Replacing residues in a minibinder for Pseudomonas tRNA pseudouridine synthase

The target was tRNA pseudouridine synthase from Pseudomonas, possibly a single domain of it: MGANINLPHDVSVTWARVMPATFHARFKAIARRYRYVIYNDQIRPAHLNQEITWNHRPLDVERMALAAEYLVGTHDFSAFRAGQCQAKSPVKQLHHLRVTRHGKMIVIDVRANAFLHHMVRNIAGVLMTIGTGERPVEWARDVLESRVRRTGGVTAHPYGLYLVQVEYRDEFPLPERFVGPHFLTGFAELDG

The starting design was a 64-residue minibinder: MKKTLEIHDGGVNVYGKLNDDEVLTVNIKPKRKTPRTERAMPRAMRRIMDFMFENDVDEVEIKM

A model of the two together, with the target as the first chain:
């Protein structure tokens, strides 16, 4: 998957203390949430080079957000998977895909029932191409409907991709919410 | 396709198998809590989670 994972400092696993107590449980993830973070400024960031994707071209977040609306819902996301992605249905349900600007940073926040290999990075690539003005907003729909990976262009860099939440049907004994990158702390609109 | 996970850390041994139906089955030994195994268990769990996310695992069965 290539996503960054920042677990809480005190990862805790609660097991029964009673011996000879045994633990046997089955857990199924029903959704995952990622954030893809872009530093959008003509000047390269002095720090965070390996923690964020730099894009020097001005990005129109309103266009990107409009384009994102075409991708929300249940669709065949074959156009957004790596060519060697096997063994999984390309039909996925995106619960939300939000694009917001926070100073020089743009955050693509996406939650889905499951993701294909490189899917978030490929979505980010399409949205950034639209954000630069190189493609119309409707191009996101054209790429989606084509069901051909080549149509969607270049995969975005992995540096900006963060797994921020995994949801399970039943109570899960490991963390379900992950610490996002430290430079996003305090942006209240990202907490929903 | 079949992938396996083996972890041997601080007296904690993990034997994981990912089968064609994409369920990861993990057996964790020993069941006993000692200061050594209690210190190692969070590290082992982190590696299990890393394996799940690297292999896009949606479902895990944990046995101890």
């Amino acid at each position: 998957m290539g996503a960054n994972i920042n677990l809480p400092h005190d990862v805790s696993v609660t097991w029964a203390r009673v011996m000879p107590a045994t633990f046997h449980a089955r857990f199924k993830a029903i959704a995952r949430r990622y954030r893809y973070v872009i530093y959008n400024d003509q000047i390269r960031p002095a720090h965070l080079n390996q923690e964020i994707t730099w894009n020097h071209r001005p990005l129109d977040v309103e266009r990107m957000a409009l384009a994102a609306e075409y991708l929300v819902g249940t669709h065949d996301f074959s156009a957004f998977r790596a060519g060697q992605c096997q063994a999984k249905s390309p039909v996925k349900q995106l619960h939300h895909l939000r694009v917001t600007r926070h100073g020089k940073m743009i955050v693509i926040d996406v939650r889905a029932n499951a993701f294909l290999h490189h899917m978030v990075r490929n979505i980010a690539g399409v949205l950034m191409t639209i954000g630069t003005g190189e493609r119309p907003v409707e191009w996101a729909r054209d790429v989606l409907e084509s069901r051909v990976r080549r149509t969607g262009g270049v995969t975005a860099h992995p540096y900006g991709l963060y797994l921020v939440q995994v949801e399970y049907r039943d109570e899960f004994p490991l963390p379900e919410r992950f610490v996002g990158p430290h430079f996003l702390t305090g942006f209240a609109e990202l907490d929903g | 396709m079949k992938k396996t996970l083996e972890i041997h850390d601080g007296g904690v041994n993990v034997y994981g198998k990912l089968n064609d139906d994409e369920v990861l089955t993990v057996n964790i030994k020993p069941k006993r809590k000692t200061p050594r195994t209690e210190r190692a268990m969070p590290r082992a769990m982190r590696r299990i989670m890393d394996f799940m996310f690297e292999n896009d695992v949606d479902e895990v069965e944990i046995k101890m």

Nothing here was measured at the bench; every structure and every effect is a prediction.

The first mutant, M52Q, was predicted to be harmless, and the starting design remained the reference against which mutants were compared. M52, in the binder's helix, only grazed target Y168, and glutamine lightly brushed target A29 and Y168. A side chain so marginal to the interface could apparently turn polar at little cost.

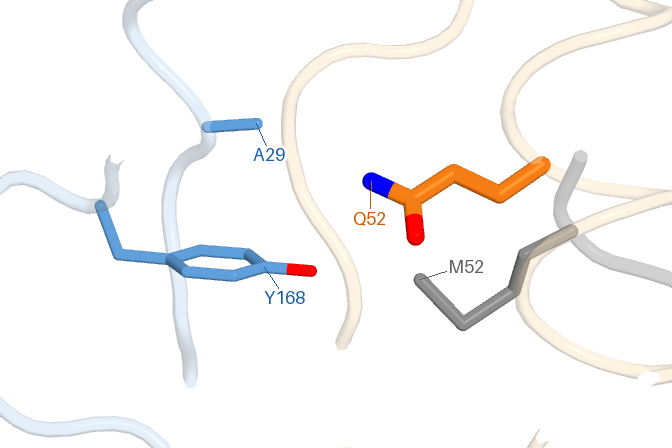
M52Q near target A29 and Y168, with the old side chain gray, the new one orange and target residues blue. The close-ups each come from a single predicted structure, whose polar contacts are dashed; a bond that most other predictions lack is treated as absent in the text.

F53E+E59P+V60H underperformed in silico and could not be placed reliably on the target. The binder's helical F53 had rested against target I5, L163, V166 and F178. In the binder's last strand, E59 had formed a salt bridge with target R26, and V60 had shared a backbone hydrogen bond with target F27. A charge among hydrophobic groups, a proline in a strand or a polar ring beside F27 could each have been responsible.

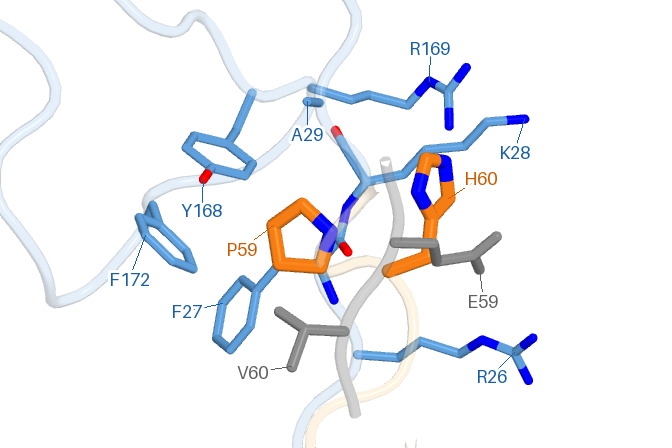
E59P and V60H overlaid on the reference pose, near target R26, F27, K28 and F172.

V60Y was disfavored by the calculation, which found no dependable binding arrangement. The binder's valine had nestled against target F27 and F172 while its backbone paired with F27. Tyrosine was probably too large for that space, and it lacks the branching near the backbone that suits valine to a strand.

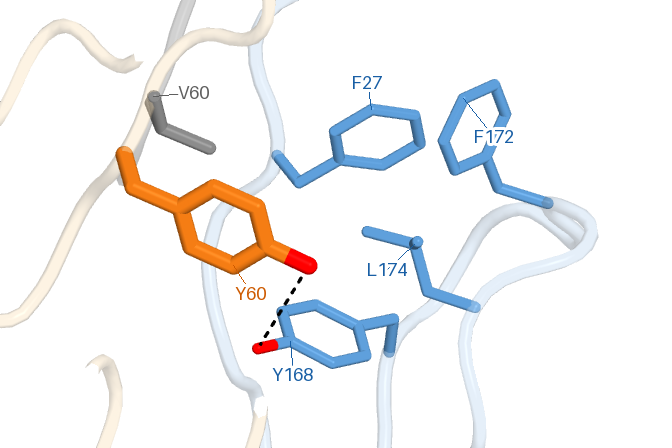
V60Y near target F27, Y168, F172 and L174.

V57W+D58T+V60Q was expected to be a weaker binder, and its position on the target was uncertain. In the loop before the binder's last strand, V57 had made a backbone hydrogen bond to target R32, while D58 had paired with the backbone of target A29 and formed a salt bridge with target R32. The mutant removed that negative charge, added bulk next door and made position 60 polar, so no single cause stood out.

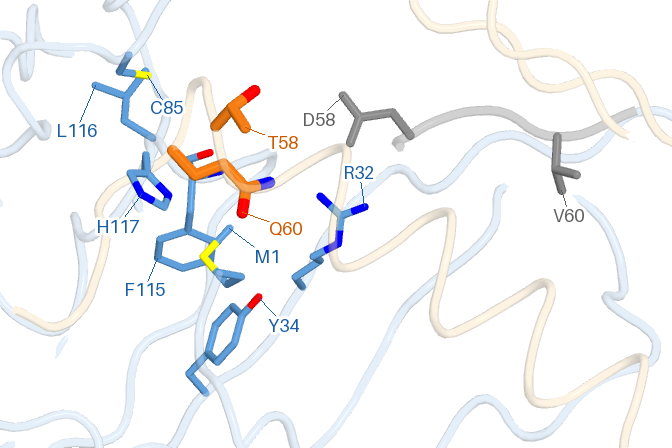
D58T and V60Q overlaid on the reference pose, with target R32, Y34, F115 and H117.

D50Y+E59W+V60I was predicted to improve binding and became the reference. The binder's D50 had hardly reached target I5, whereas tyrosine lay against target L163 and hydrogen bonded to its backbone. W59 gave up the salt bridge to target R26 but spread across target R26, F27 and K28, plausibly because a broad ring suits the long aliphatic stems of arginine and lysine. I60 kept the backbone bond to target F27. The pose also shifted, bringing binder M41, P42 and M45 against target P175 and drawing binder F53 away from target L163 and V166. The gain belonged to the set as a whole.

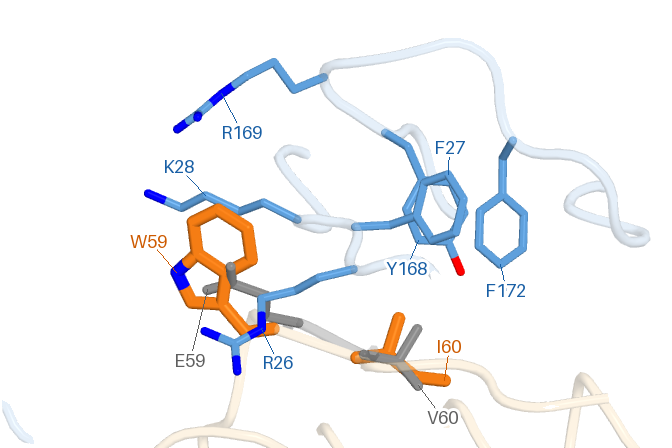
E59W and V60I near target R26, F27, K28 and Y168.

E54L+W59Y+K63R underperformed badly in silico, with no trustworthy pose. Binder E54 had made a backbone hydrogen bond to target H117, and binder K63 had leaned on target H24. Tyrosine may have covered target R26, F27 and K28 less well than tryptophan, but the other replacements could equally have contributed.

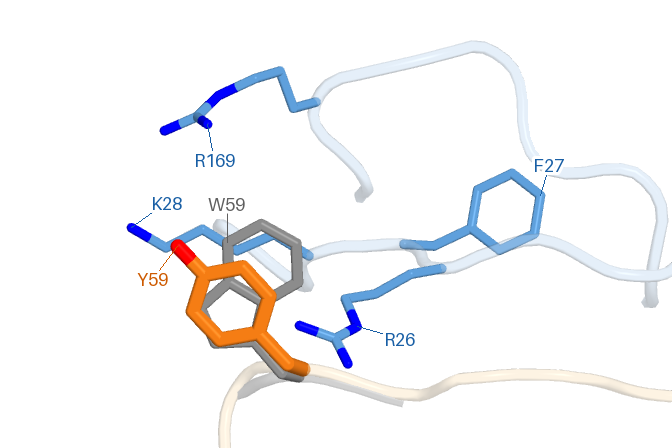
W59Y near target R26, F27, K28 and R169.

D21N+R32E+E61K was predicted to impair binding severely and left the complex ill defined. The binder's D21 and R32, both in loops, had made little or no steady contact. Its E61, however, had hydrogen bonded to target H24 and formed a salt bridge with target R26. Putting a positive charge beside that arginine was the likeliest problem, though it was not tested alone.

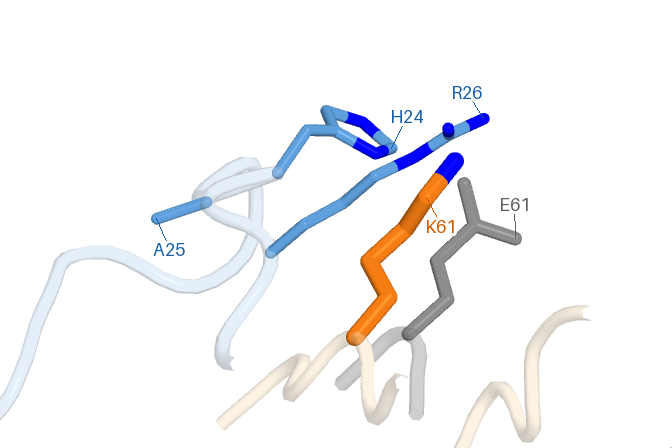
E61K near target H24, A25 and R26.

The calculation strongly disfavored V23Y+R32K+W59D and settled on no convincing pose. Binder V23, on a neighboring strand, had touched target R26, while binder R32 had no lasting contact. Aspartate at 59 might seem a match for target R26 and K28, but it offered little of the surface that tryptophan had laid over them. The larger residue at 23 might also have crowded target R26.

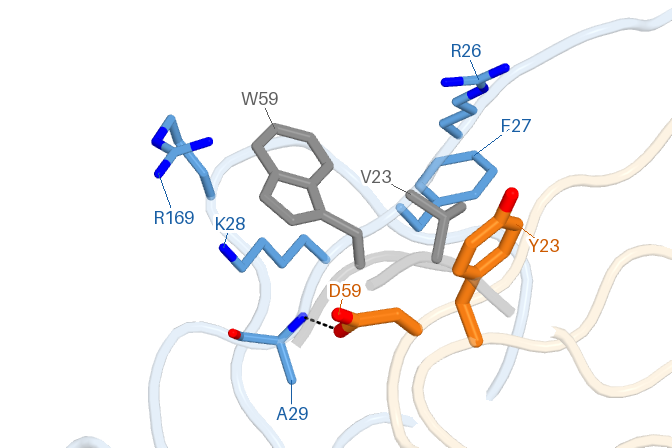
V23Y and W59D near target R26, F27, K28 and A29.

M45G+F53I+D58Q was expected to be a much weaker binder and could not be positioned with confidence. In the binder's helix, M45 had sat against target F172, L174, P175 and F178, and F53 against target F115, L116 and H117. Glycine removed a hydrophobic side chain and tends to loosen helices, isoleucine shortened the reach of position 53, and glutamine could not reproduce D58's salt bridge to target R32.

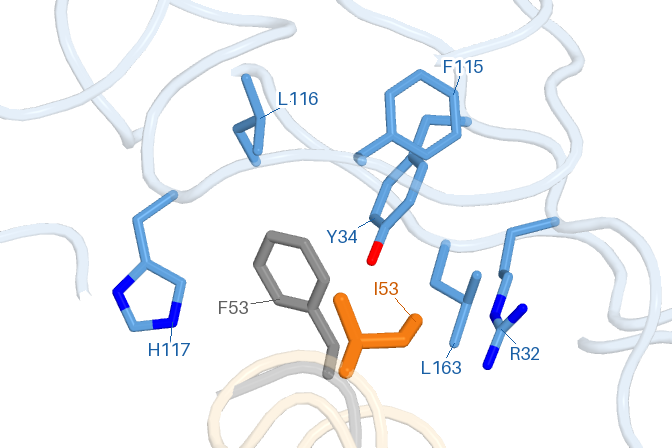
F53I overlaid on the reference pose, near target F115, L116, H117 and L163.

E38L+R46E was predicted to be harmful, although the mutant still docked. Binder position 38 traded contact with target W15 for target A16. Binder R46 had lain along target F178 and hydrogen bonded to the backbone of target V179, whereas glutamate touched target L7 instead. Binder M41 and P42 lost target P175, and binder M45 lost target F178. New polar contacts from the binder's loops apparently did not make up for this loosening of the helix's hold.

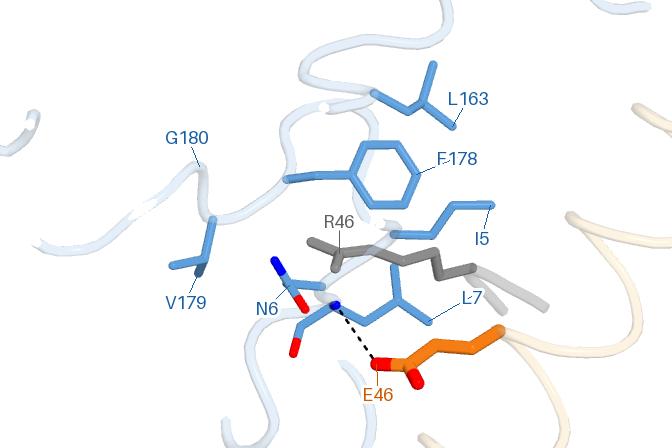
R46E near target L7, F178 and V179.

M49S outperformed the reference by a wide margin in silico and took its place. The methionine, in the binder's helix, had pressed against target V166 and F178, while serine only skimmed target L163, V166, Y168 and F178. Binder M45 also lost its contact with target P175. These contacts do not explain the gain, though a smaller side chain may have let the helix settle with less strain.

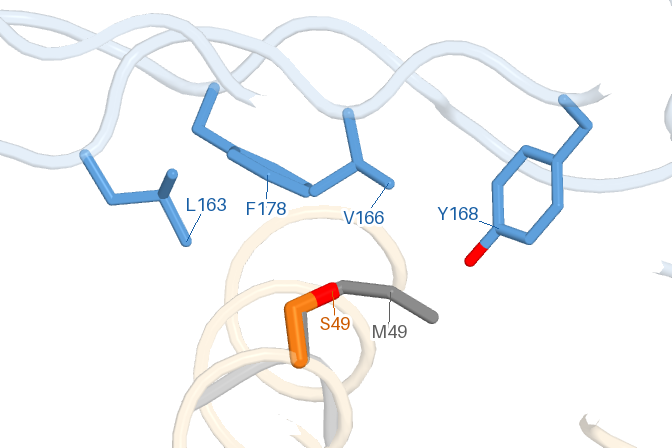
M49S near target L163, V166, Y168 and F178.

D56W was predicted to be very harmful, and no reliable pose emerged. The aspartate, in a binder loop, had sat against target A87 and K88 and hydrogen bonded to the backbone of K88. A small acidic residue suits a lysine neighbor, and tryptophan probably both crowded the loop and removed a useful charge.

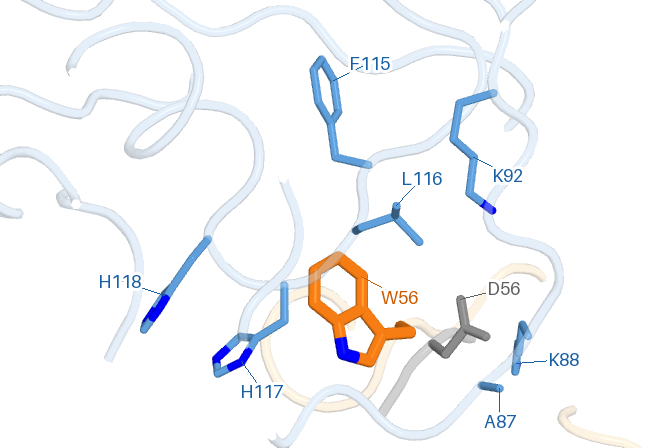
D56W near target A87, K88, K92 and H117.

R46K+E61Y+I62L was heavily disfavored by the calculation, leaving the binder's placement unresolved. Binder R46 had hydrogen bonded to the backbone of target V179, and lysine has fewer ways to donate such bonds. E61Y removed the salt bridge to target R26. Binder I62 had fitted among target F23, F27, F172 and L174, where even leucine's different branching might have mattered.

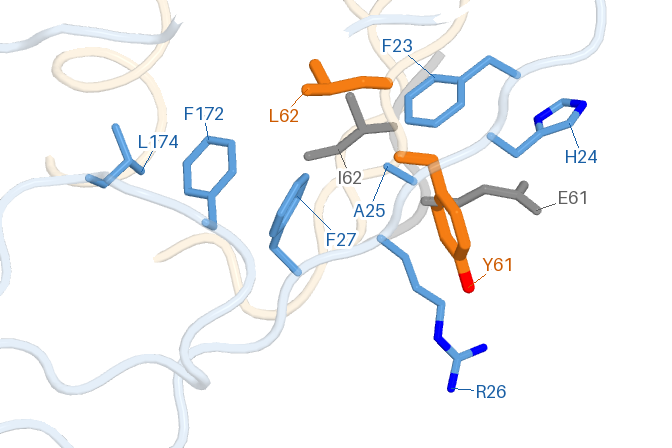
E61Y and I62L near target F23, H24, R26, F27 and L174.

M52Q+E54D was expected to be a stronger binder and was carried forward as the reference. Binder Q52 only brushed target A29 and Y168, and D54 lost the faint contact that E54 had with target H117. The clearer change was between them, where binder F53 left target F115, L116 and H117 for target A29, R32 and V166. That reseating may explain the gain. M52Q had been neutral alone, but in an earlier background, so E54D could not be given sole credit.

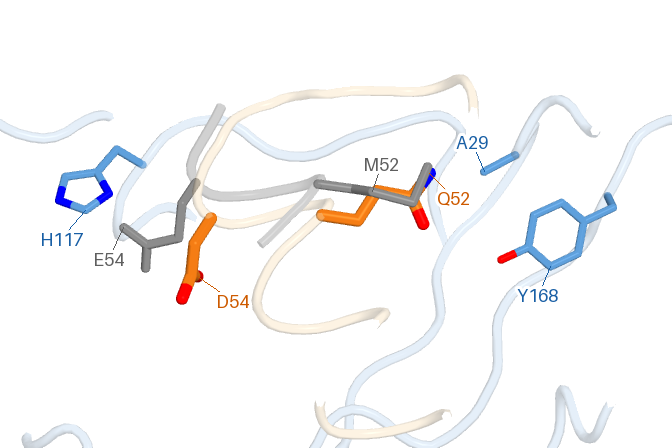
M52Q and E54D near target A29, H117 and Y168.

R46I+S49V+D58V was predicted to impair binding greatly and yielded no credible pose. Binder R46 had been hydrogen bonding to the backbone of target L163 and V179, which an isoleucine side chain cannot do. Valine added bulk at 49 and, at 58, erased the salt bridge to target R32.

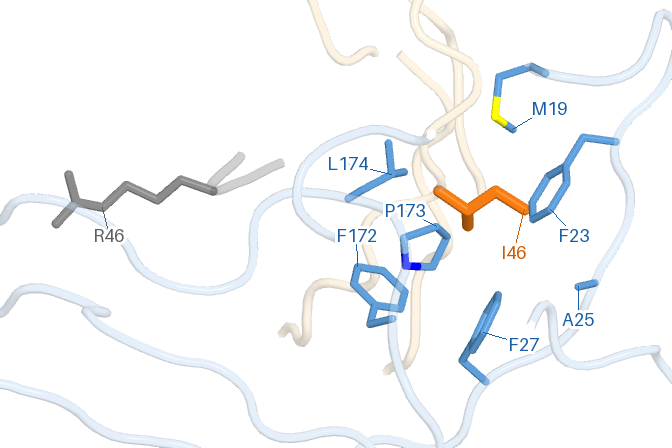
R46I overlaid on the reference pose, with target F23, F27, F172 and L174.

K33N+I60L+I62A fared far worse in silico, underperforming with no well-defined pose. Binder K33 had rested on target W15, and I60 on target F27 and Y168. Alanine at 62 probably left a hollow among target F23, F27, F172 and L174, and replacing both isoleucines may have weakened the strand that paired with the target.

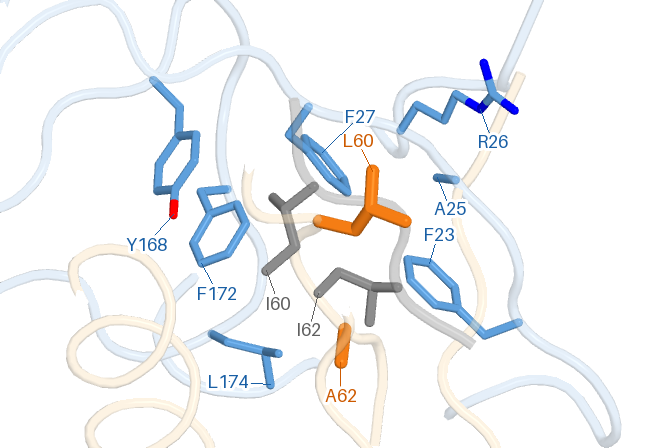
I60L and I62A overlaid on the reference pose, near target F23, F27, Y168 and F172.

R46F+S49Y was also expected to bind much more weakly, and its docking was uncertain. Phenylalanine at binder position 46 might have matched target F178 but could not supply arginine's hydrogen bonds. Tyrosine put a large ring at 49, where shrinking the side chain had been predicted to help.

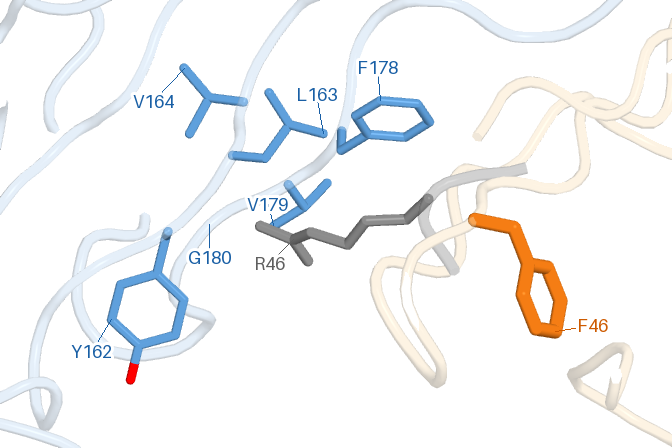
R46F overlaid on the reference pose, near target L163, F178 and V179.

D58T was sharply disfavored by the calculation, which could no longer place the binder reliably. The binder's aspartate had touched target K28, paired with the backbone of target A29 and formed a salt bridge with target R32. Threonine could in principle keep the backbone bond, so the lost charge or an altered loop shape was the likelier cause. The earlier mutants with threonine, glutamine or valine here were consistent with that reading.

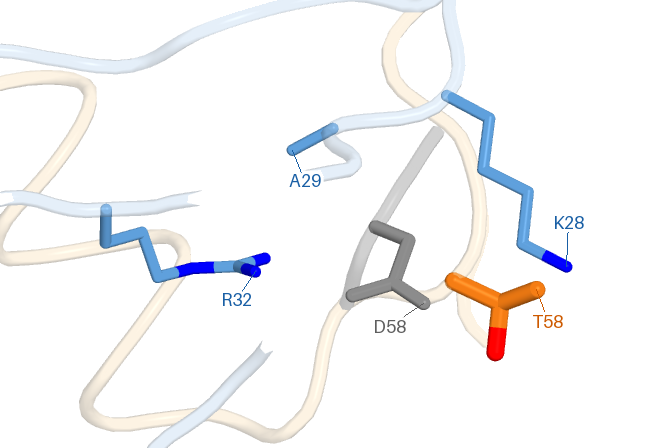
D58T near target K28, A29 and R32.

The best design combined M49S+D50Y+M52Q+E54D+E59W+V60I. It had a confidently modelled interface and was predicted to bind far better than the starting design: MKKTLEIHDGGVNVYGKLNDDEVLTVNIKPKRKTPRTERAMPRAMRRISYFQFDNDVDWIEIKM

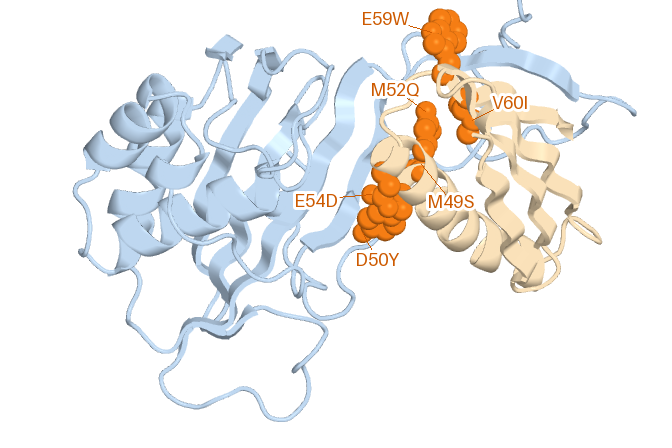
The final complex, with the target pale blue, the binder pale orange and side chains that differ from the start as orange spheres.

Overall, the predictions favored a binder whose loop and last strand, at positions 58 to 64, paired with the backbone of target A29, F27, A25 and F23. They favored branched hydrophobic residues at binder positions 60 and 62, facing target F27 and its neighbors, and acidic ones at binder positions 56, 58 and 61, facing target K88, R32 and R26. The best design also laid W59 across target R26 and K28. Along the binder's helix, it used M41, M45 and F53 to cover hydrophobic surface, R46 and Y50 to hydrogen bond to the target backbone, and a small serine at 49.

The clearest things to avoid, each disfavored as a single replacement, were tryptophan at binder position 56, threonine at 58, tyrosine at 60 and the original methionine at 49. Replacing binder R46, E61 or I62 was also disfavored every time, but always alongside other replacements, so those preferences were less certain.